# Questions About a Binder for DOPA 4,5-Dioxygenase

The target is DOPA 4,5-dioxygenase from *Synchytrium*.

Target sequence: MTLPYKKTDHGDLINPPRADGVERSPFYEKFPPPIRNMPQGNGFDFHVYFWQNNAKSVKSIIKLHDDFRREFPEIRVYMIHSKPVGPHTVGMFEINTFSPLETGVVFSWMVVNRGEHSVLIHPHTDDPVHEHSVLATWMGQPVPIDLEMLATFEELMKSGKSRPEIGEILAKRTEDLNASLDSLKL

Starting binder, the first template: MSEEELLIEKEKEELFKKIDERFSDPRDSVILYIIALQYFKRGGSFANFDIDEYSVDGEPIRF

Computed backbone of the complex, before any changes:
Amino acid sequence: MTLPYKKTDHGDLINPPRADGVERSPFYEKFPPPIRNMPQGNGFDFHVYFWQNNAKSVKSIIKLHDDFRREFPEIRVYMIHSKPVGPHTVGMFEINTFSPLETGVVFSWMVVNRGEHSVLIHPHTDDPVHEHSVLATWMGQPVPIDLEMLATFEELMKSGKSRPEIGEILAKRTEDLNASLDSLKL
Amino acid sequence: MSEEELLIEKEKEELFKKIDERFSDPRDSVILYIIALQYFKRGGSFANFDIDEYSVDGEPIRF
Repeated sequence: MTLPYKKTDHGDLINPPRADGVERSPFYEKFPPPIRNMPQGNGFDFHVYFWQNNAKSVKSIIKLHDDFRREFPEIRVYMIHSKPVGPHTVGMFEINTFSPLETGVVFSWMVVNRGEHSVLIHPHTDDPVHEHSVLATWMGQPVPIDLEMLATFEELMKSGKSRPEIGEILAKRTEDLNASLDSLKL
Repeated sequence: MSEEELLIEKEKEELFKKIDERFSDPRDSVILYIIALQYFKRGGSFANFDIDEYSVDGEPIRF
């Protein structure tokens, strides 16, 4: 059944009180399911991309990374990586957020400070492919994401193969593609 | 297997052991295995691979 459609004298929609009698949603404090919460880990990743072969982009990402670390010393942030890691196809650095508050402050700060750098914002759930596609949010131009790598990673983790063997398969997959492109230099 | 290849394999095993000891979640270990293997194939050595470049507070970089 839909909520009543009721308005103030100024035309503003009136929201009824919560049915459970609680003043505010619990989602002010915790992420909504199926998004991960502590103690399982952080709820969101922010990936901030740059073009590693472009000197202006490299200077810009270094400044953005420094500015972020000065503003939010309490928020987990990783080093800048100029070589593709995992499903990410260009250079990036990563931020982890652990609460709705952290996610909201990083979001608004990135809106105004990211410049030309694209940002992927995705939750942690039990479905990494879904996280990087259906559940993904982009600031700026989307960067290609290797969803097949993520799907293969999940398949291999369920296969019973040893962890070193899984690593070898995934690492070779990337280099096998590069070797194939090299063979086209006739 | 050459003497050089045996040394490389020993260094890899020592690194993977350190990764396994650093990270309790098997997924996190595999992330670092992938990164370390790519580093080696790009001309790096397992002995010189720095786990701390790819982790914060005992958590590896995420995918």

Every structure and every binding outcome below is a computed prediction; nothing here has been measured in a laboratory.

## p.Val56Ser, p.Asp57Gly and p.Ile61Pro

Do p.Val56Ser, p.Asp57Gly and p.Ile61Pro together make this binder a weaker binder of the target?

No, a stronger one, by prediction. All three substitutions sit in the binder's C-terminal loop. Val56 packs against the target's Arg76 and Tyr78. Ser56 keeps that packing, and its side chain also hydrogen-bonds to the backbone of Val77, while its own backbone bonds to Arg76. Gly57 gains a backbone hydrogen bond to Arg76, which Asp57 only grazed. Pro61 stays on Tyr78 but gives up Ile61's packing on His81, Met92 and Glu94. A small polar residue at 56 probably suits this polar edge, though the candidate cannot separate the three changes. All are carried into the template.

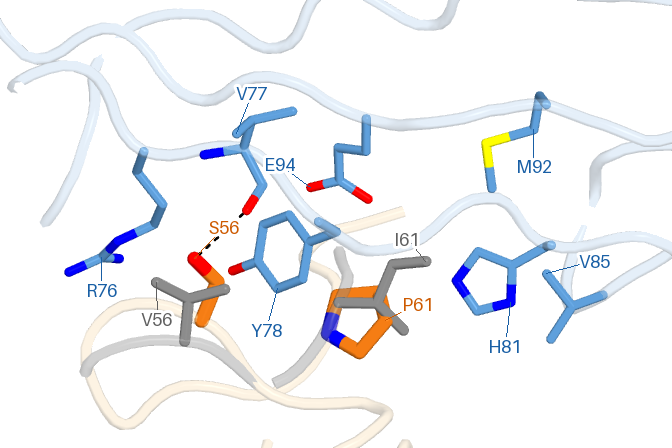
p.Val56Ser and p.Ile61Pro near target residues Arg76, Val77, Tyr78 and His81, with the old side chains gray, the new ones orange and the target's residues blue. Dashes in these pictures mark polar contacts in a single prediction; the text follows the consensus of the predictions, so the two can differ.

## p.Arg42Tyr, p.Ser56Val and p.Glu59Lys

Briefly: p.Arg42Tyr, p.Ser56Val and p.Glu59Lys, and binding?

The combination is predicted to impair it. Near the end of helix 2, Arg42 packs on the target's Lys83 and its side chain hydrogen-bonds to the backbone of Pro84; Tyr42 keeps only the packing. Val56 still touches Arg76 and Tyr78 but loses Ser56's hydrogen bonds. Lys59 trades Glu59's salt bridge with Arg76 for a backbone hydrogen bond to Tyr78. Placing a positive charge beside Arg76 is a likely part of the trouble, though not an isolated one. The template stays as it was.

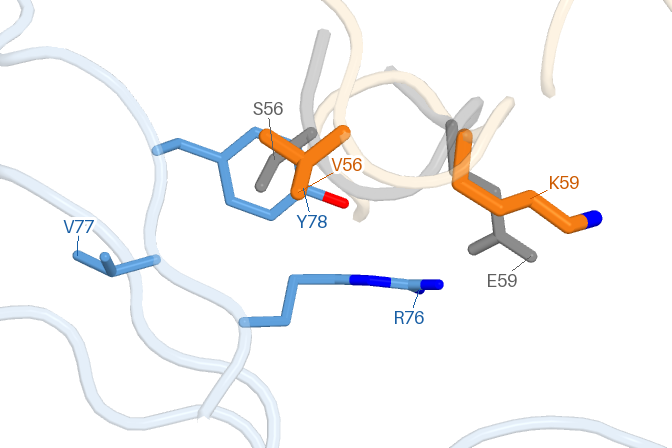
p.Ser56Val and p.Glu59Lys near target residues Arg76, Val77 and Tyr78.

## p.Lys12Arg

Is this binder improved by p.Lys12Arg?

It appears not; predicted binding worsens. Residue 12 lies on helix 1, where Lys12 forms a salt bridge with the target's Glu168. Arg12 carries the same charge and forms the same salt bridge, so the contacts do not explain the loss. The template keeps Lys12.

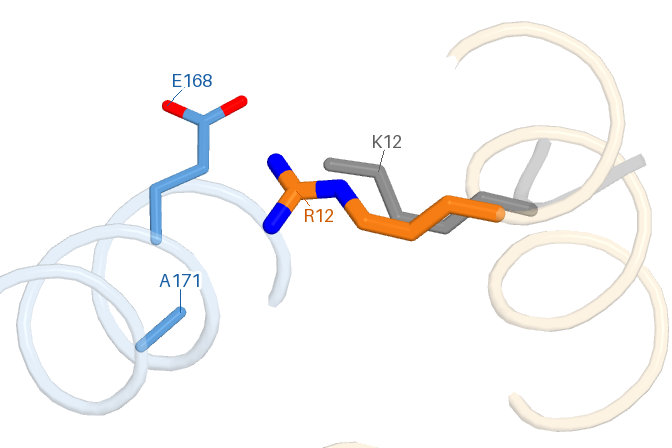
p.Lys12Arg near target residues Glu168 and Ala171.

## p.Ile34Leu, p.Arg42Val and p.Ser56Trp

I'd be much obliged if you could tell me whether p.Ile34Leu, p.Arg42Val and p.Ser56Trp improve the affinity of this binder for the target.

No, affinity is predicted to drop. On helix 2, Leu34 keeps Ile34's packing on the target's Phe153 and Leu170 and adds Met149. Val42 still packs on Lys83 but loses Arg42's hydrogen bond to the backbone of Pro84. Trp56 covers Arg76 and Tyr78 without Ser56's hydrogen bonds. Elsewhere, the binder's Asp20 loses its salt bridge with Arg163. The lost polar contacts probably outweigh the extra packing. The template is unchanged.

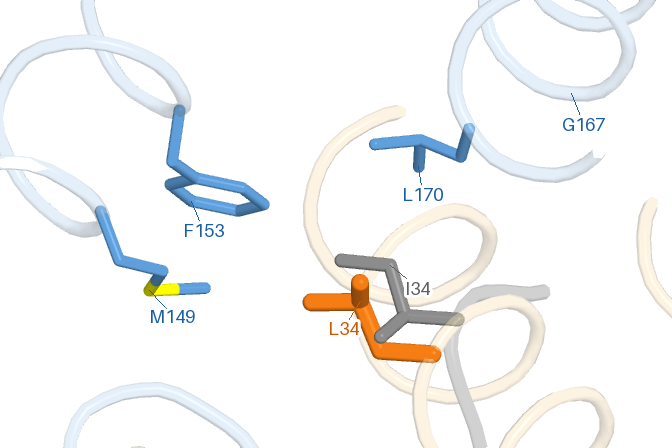
p.Ile34Leu near target residues Met149, Phe153, Gly167 and Leu170.

## p.Lys12Arg, p.Asp20Ser and p.Glu59Asp

Are p.Lys12Arg, p.Asp20Ser and p.Glu59Asp something I'd regret ordering, binding-wise?

Not really; predicted binding is about the same. This time Arg12 makes no steady contact, so the salt bridge with the target's Glu168 is gone. Ser20, also on helix 1, merely brushes Arg163, where Asp20 held a salt bridge. In the loop, Asp59 keeps both the packing and the salt bridge that Glu59 makes with Arg76, as its matching charge allows. The contacts do not show why the losses on helix 1 cost so little. None of the three is carried forward.

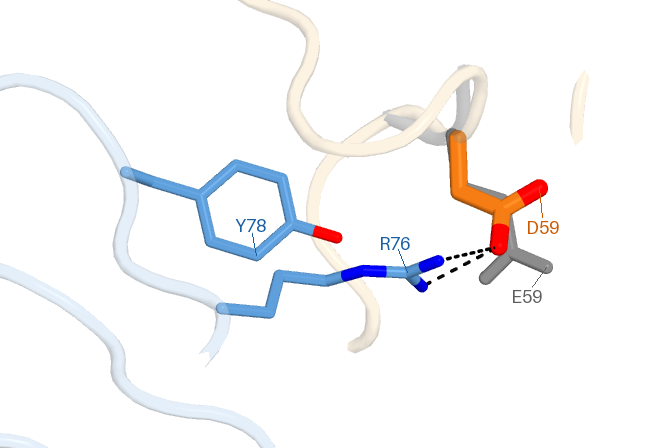
p.Glu59Asp near target residues Arg76 and Tyr78.

## p.Arg27Lys, p.Val30Met, p.Arg62Phe and p.Phe63Tyr

If p.Arg27Lys, p.Val30Met, p.Arg62Phe and p.Phe63Tyr went into the binder, would the complex with the target be more or less stable?

Far less stable, by prediction. On helix 2 of the template, Arg27 forms a salt bridge with the target's Glu154, and Val30 packs on Phe153, Arg163 and Ile166. At the C-terminus, Arg62's backbone bonds to Glu94, while Phe63 packs on Val85, Gly86 and Pro87 and bonds through its backbone to His47, His122 and His132. The variant's placement on the target is too uncertain to read new contacts, so no single substitution can be blamed. The template stands.

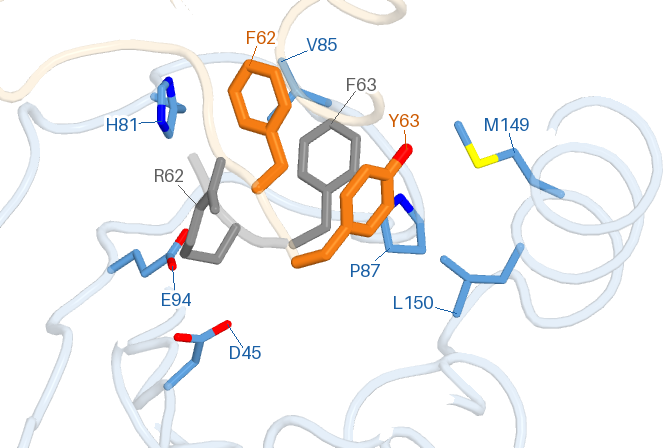
p.Arg62Phe and p.Phe63Tyr near target residues Asp45, Pro87, Glu94 and Met149.

## p.Lys12Phe, p.Tyr33Asn and p.Glu59Asp

Do p.Lys12Phe, p.Tyr33Asn and p.Glu59Asp make this binder a weaker binder of the target?

Yes, weaker, the prediction says. Phe12 makes no steady contact and so loses Lys12's salt bridge with the target's Glu168. On helix 2, Tyr33 packs on Arg163 and Pro164; Asn33 replaces that with a side-chain hydrogen bond to the backbone of Arg163. Asp59 again preserves the contacts with Arg76. The smaller Asn33 probably covers the surface less well, but its share of the loss is not isolated. The template does not change.

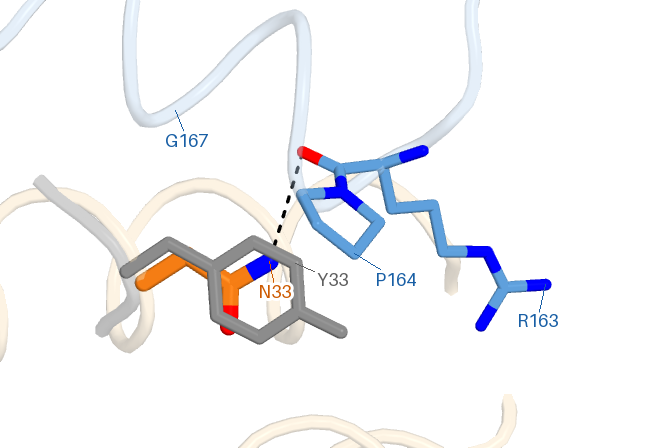
p.Tyr33Asn near target residues Arg163, Pro164 and Gly167.

## p.Arg42Asn

Briefly: p.Arg42Asn and binding?

No real effect is predicted. Asn42 still packs on the target's Lys83 but loses Arg42's side-chain hydrogen bond to the backbone of Pro84. The binder's Gln38, also on helix 2, now makes a hydrogen bond to that same backbone and packs on Val85, which may compensate. The template keeps Arg42.

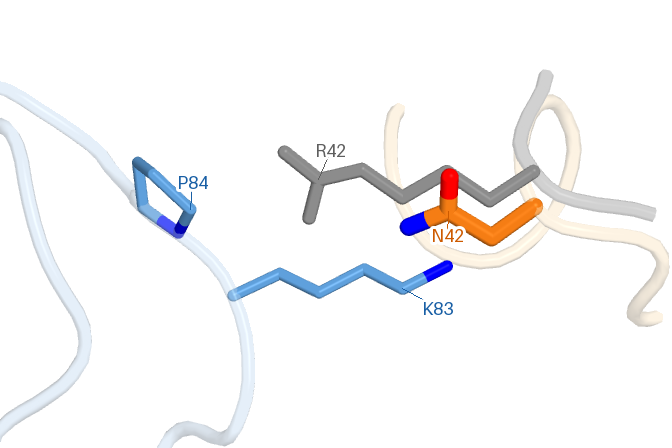
p.Arg42Asn near target residues Lys83 and Pro84.

## p.Phe16Leu, p.Ile31Met and p.Phe63Tyr

Is this binder improved by p.Phe16Leu, p.Ile31Met and p.Phe63Tyr?

It appears not; predicted binding is far worse. Leu16 on helix 1 still packs on the target's Pro164. Met31 on helix 2 lightly touches Gly86, Met149 and Phe153, where Ile31 packed firmly on Phe153. Tyr63 leaves Val85, Gly86 and Pro87, loses its backbone hydrogen bonds to the histidines, and lands on Met38 as the whole binder shifts. Tyrosine's added polar group may suit the end of the chain poorly, though the other changes could share the blame. The template is kept.

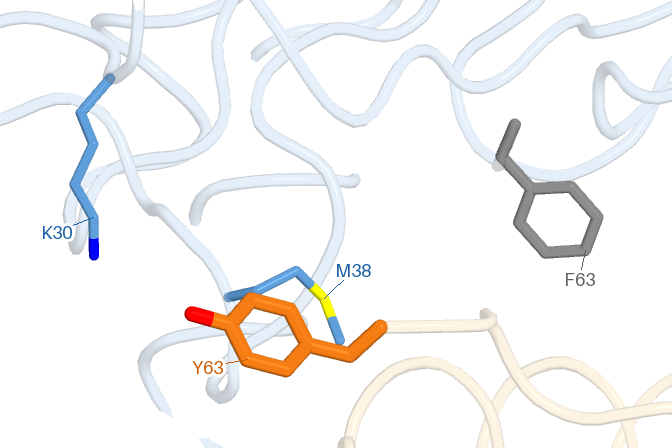
p.Phe63Tyr near target residues Lys30 and Met38, with the old binder laid onto the new pose.

## p.Pro26Met, p.Ser55Arg and p.Pro61Ala

I'd be much obliged if you could tell me whether p.Pro26Met, p.Ser55Arg and p.Pro61Ala improve the affinity of this binder for the target.

No, affinity is predicted to drop sharply. Pro26, on helix 2, packs on the target's Arg163. In the loop, Ser55 just grazes Tyr78, and Pro61 packs on it. The model finds no dependable placement for the variant, so its new contacts cannot be read and the cause stays open. The template remains in place.

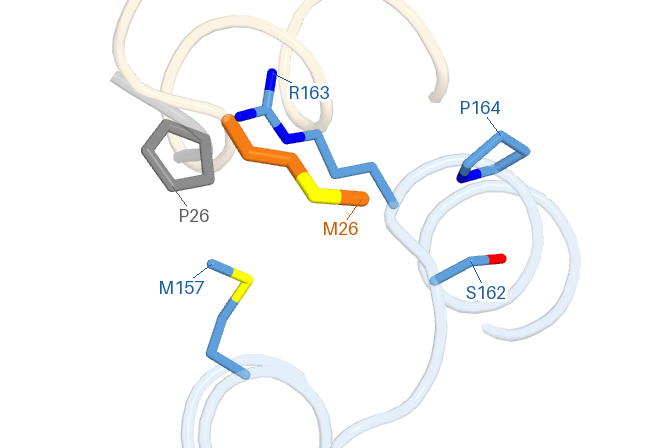
p.Pro26Met near target residues Met157, Ser162, Arg163 and Pro164, with the variant laid onto the earlier design's pose.

## p.Lys12Arg, p.Ser29Thr, p.Lys41Leu and p.Arg42Asn

Are p.Lys12Arg, p.Ser29Thr, p.Lys41Leu and p.Arg42Asn something I'd regret ordering, binding-wise?

No, together they are predicted to improve binding. Arg12 keeps the salt bridge with the target's Glu168 and adds packing on Ala171. On helix 2, Thr29 packs on Arg163 where Ser29 hydrogen-bonded to it. Leu41 packs on Thr174, Leu177 and Asn178, whereas Lys41 scarcely reached Glu175. Asn42 keeps Lys83 but not the bond to Pro84. The greasy Leu41 is a plausible source of the gain, but the combination does not prove it. All four enter the template.

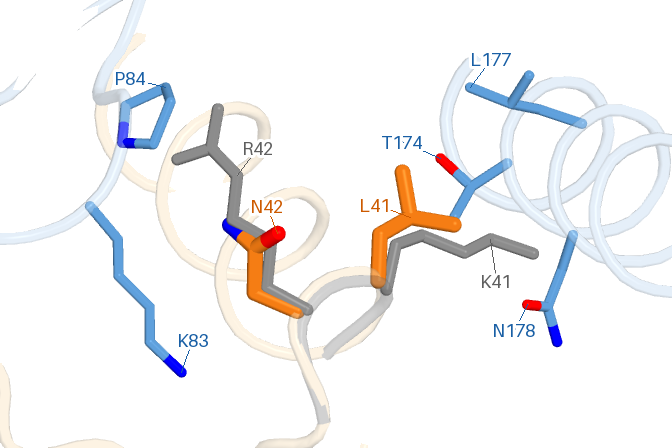
p.Lys41Leu and p.Arg42Asn near target residues Lys83, Pro84, Thr174 and Leu177, with the old binder laid onto the new pose.

## p.Ser56Gln

If p.Ser56Gln went into the binder, would the complex with the target be more or less stable?

About equally stable, by prediction. Gln56 packs on the target's Arg76 and Tyr78 and hydrogen-bonds through its side chain to the backbone of Val77, just as Ser56 does. Both side chains are polar, which probably explains the easy exchange. The template keeps Ser56.

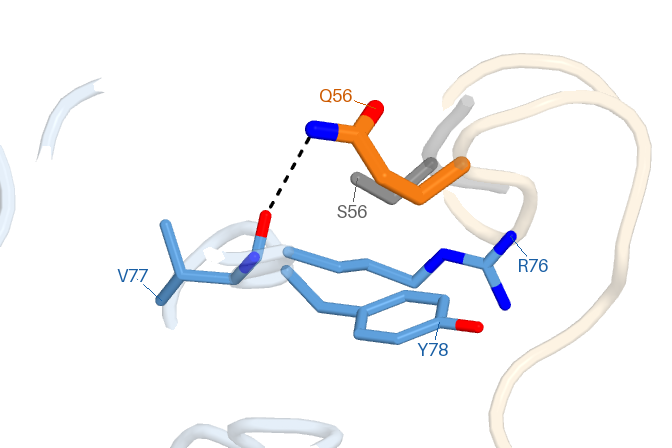
p.Ser56Gln near target residues Arg76, Val77 and Tyr78.

## p.Ile8Thr, p.Thr29Asp, p.Ser56Val and p.Phe63Trp

Do p.Ile8Thr, p.Thr29Asp, p.Ser56Val and p.Phe63Trp make this binder a weaker binder of the target?

Yes, weaker, according to the prediction. Residue 8, on helix 1, has no steady contact before or after. Asp29 adds a salt bridge to the packing on the target's Arg163. Trp63 keeps Phe63's packing and backbone bonds and adds one to His88. Val56, however, loses the hydrogen bond to the backbone of Val77, which its nonpolar side chain cannot make. That may contribute, but the grouped changes leave it uncertain. The template holds.

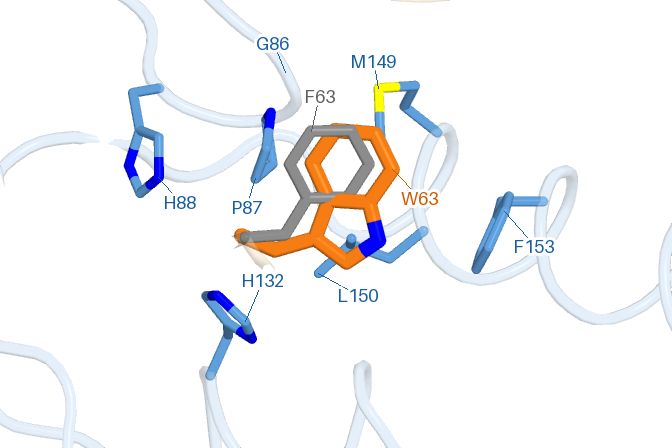
p.Phe63Trp near target residues Pro87, His88, Met149 and Phe153.

## p.Phe40Tyr

Briefly: p.Phe40Tyr and binding?

No real effect is predicted. Residue 40 is on helix 2, at the fringe of the interface. Phe40 and Tyr40 alike only skim the target's Thr174 and Asn178, so the added polar group probably has little to act on. The template keeps Phe40.

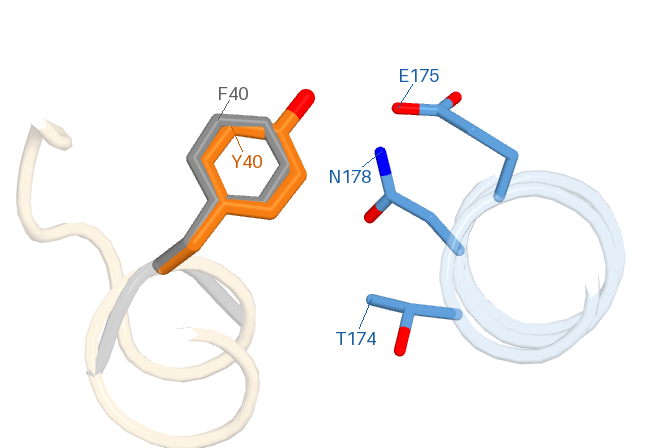
p.Phe40Tyr near target residues Thr174, Glu175 and Asn178.

## p.Phe63Leu

Is this binder improved by p.Phe63Leu?

It appears not; the prediction barely changes. Leu63 packs only on the target's Pro87, giving up Gly86, Met149, Leu150 and Phe153. Yet its backbone still bonds to His47, His122 and His132, and now to His88 as well. Those backbone bonds probably offset the smaller side chain. Phe63 stays in the template.

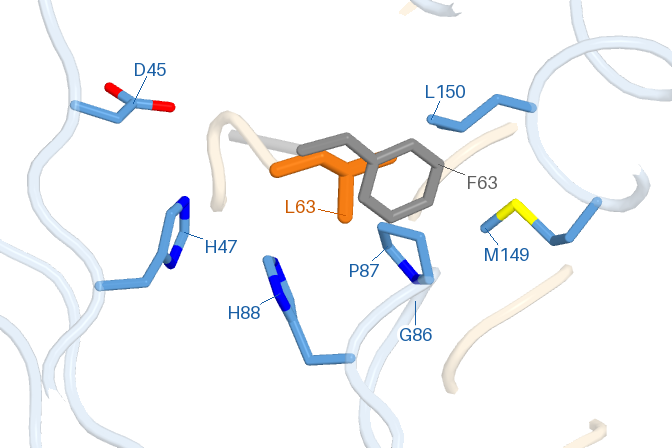
p.Phe63Leu near target residues His47, Pro87, His88 and Met149.

## p.Phe23Val

I'd be much obliged if you could tell me whether p.Phe23Val improves the affinity of this binder for the target.

Yes, affinity is predicted to improve. Residue 23 sits in the loop between the first two helices. Its backbone hydrogen-bonds to the target's Arg163 with either side chain, and the binder's Thr29 now bonds to Arg163 too. That extra bond may help, but the contacts do not fully explain the gain. Val23 joins the template.

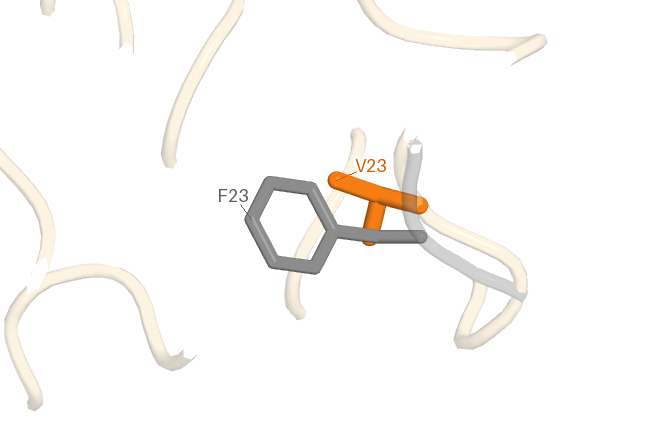
p.Phe23Val, with no target residue close enough to be drawn.

## p.Ile34Leu, p.Leu37Glu and p.Asn42Trp

Are p.Ile34Leu, p.Leu37Glu and p.Asn42Trp something I'd regret ordering, binding-wise?

Probably; binding is predicted to get worse. All three lie on helix 2. Leu34 keeps the target's Met149 but loses Phe153 and Leu170. Glu37 stays on Leu170 and hydrogen-bonds to Thr174, but no longer packs on Ala171. Trp42 packs on Lys83 and Pro84 without Asn42's backbone bond to Lys83. A charged Glu37 probably fits poorly beside greasy Leu170 and Ala171, though the loss is shared among three changes. The template is untouched.

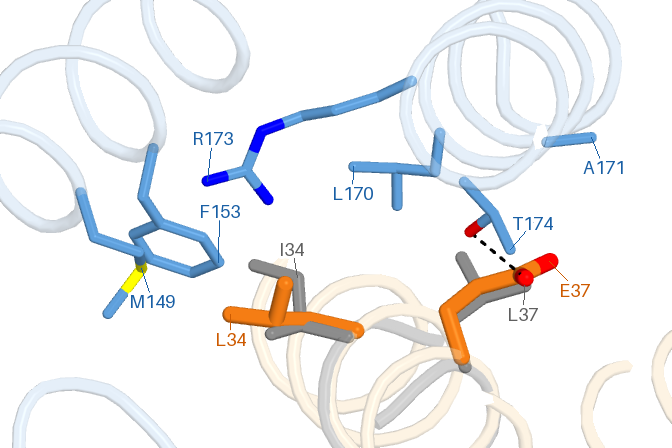
p.Ile34Leu and p.Leu37Glu near target residues Met149, Phe153, Leu170 and Ala171.

## p.Tyr33Arg, p.Leu37Glu, p.Arg62Leu and p.Phe63Tyr

If p.Tyr33Arg, p.Leu37Glu, p.Arg62Leu and p.Phe63Tyr went into the binder, would the complex with the target be more or less stable?

Far less stable, by prediction. In the template, Tyr33 packs on the target's Gly167, and Leu37 on Leu170, Ala171 and Thr174. Arg62 packs on Asp45 and His124, and Phe63 on the patch from Gly86 to Phe153. No trustworthy placement emerges for the variant, so the contacts cannot assign the blame. The template remains the one with Val23.

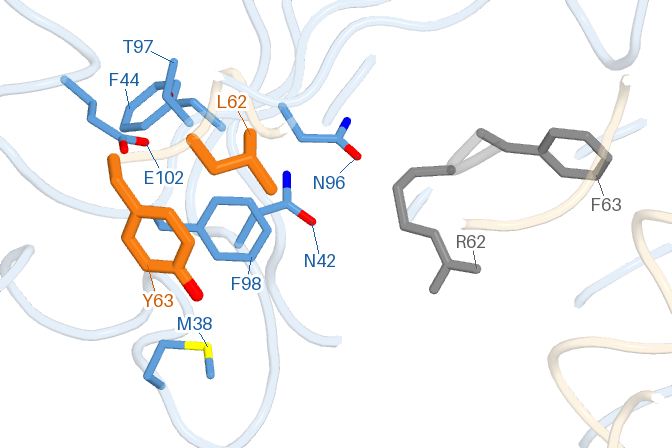
p.Arg62Leu and p.Phe63Tyr near target residues Met38, Asn42, Phe44 and Asn96, with the variant laid onto the earlier design's pose.

## What this target wants from a binder

The best candidate overall is the template completed by p.Phe23Val, predicted to bind far better than the starting binder.

Final binder: MSEEELLIEKEREELFKKIDERVSDPRDTVILYIIALQYFLNGGSFANFDIDEYSSGGEPPRF

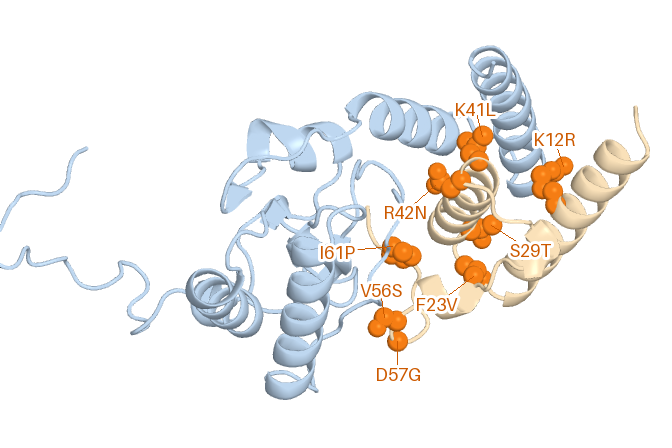
The whole final complex, with the target pale blue, the binder pale orange and the side chains that differ from the start as orange spheres.

The predictions favor a greasy face on helix 2. Val30, Ile31, Ile34, Leu37 and Leu41 meet target residues such as Met149, Phe153, Leu170 and Leu177. Glu37 appears only in losing groups, as does Leu34, so a charge at 37 is best avoided and Ile34 is the safer choice.

At 56, the predictions favor a small or medium polar side chain that reaches the backbone of Val77: Ser and Gln do equally well, while Val and Trp appear in weaker combinations. At 59, an acid suits the target's Arg76, and Lys looks unwise. At 42, Asn and Arg are interchangeable when tested alone, whereas Tyr, Val and Trp occur only in losing groups.

Phe63 anchors the C-terminus. Leu is tolerated there, but every group containing Tyr63 fares far worse, a strong warning though never an isolated test. Position 12 is less settled: Arg12 can pair with Glu168, yet it loses alone and wins only in company. Val23 is favored over Phe23, for reasons the contacts leave partly open.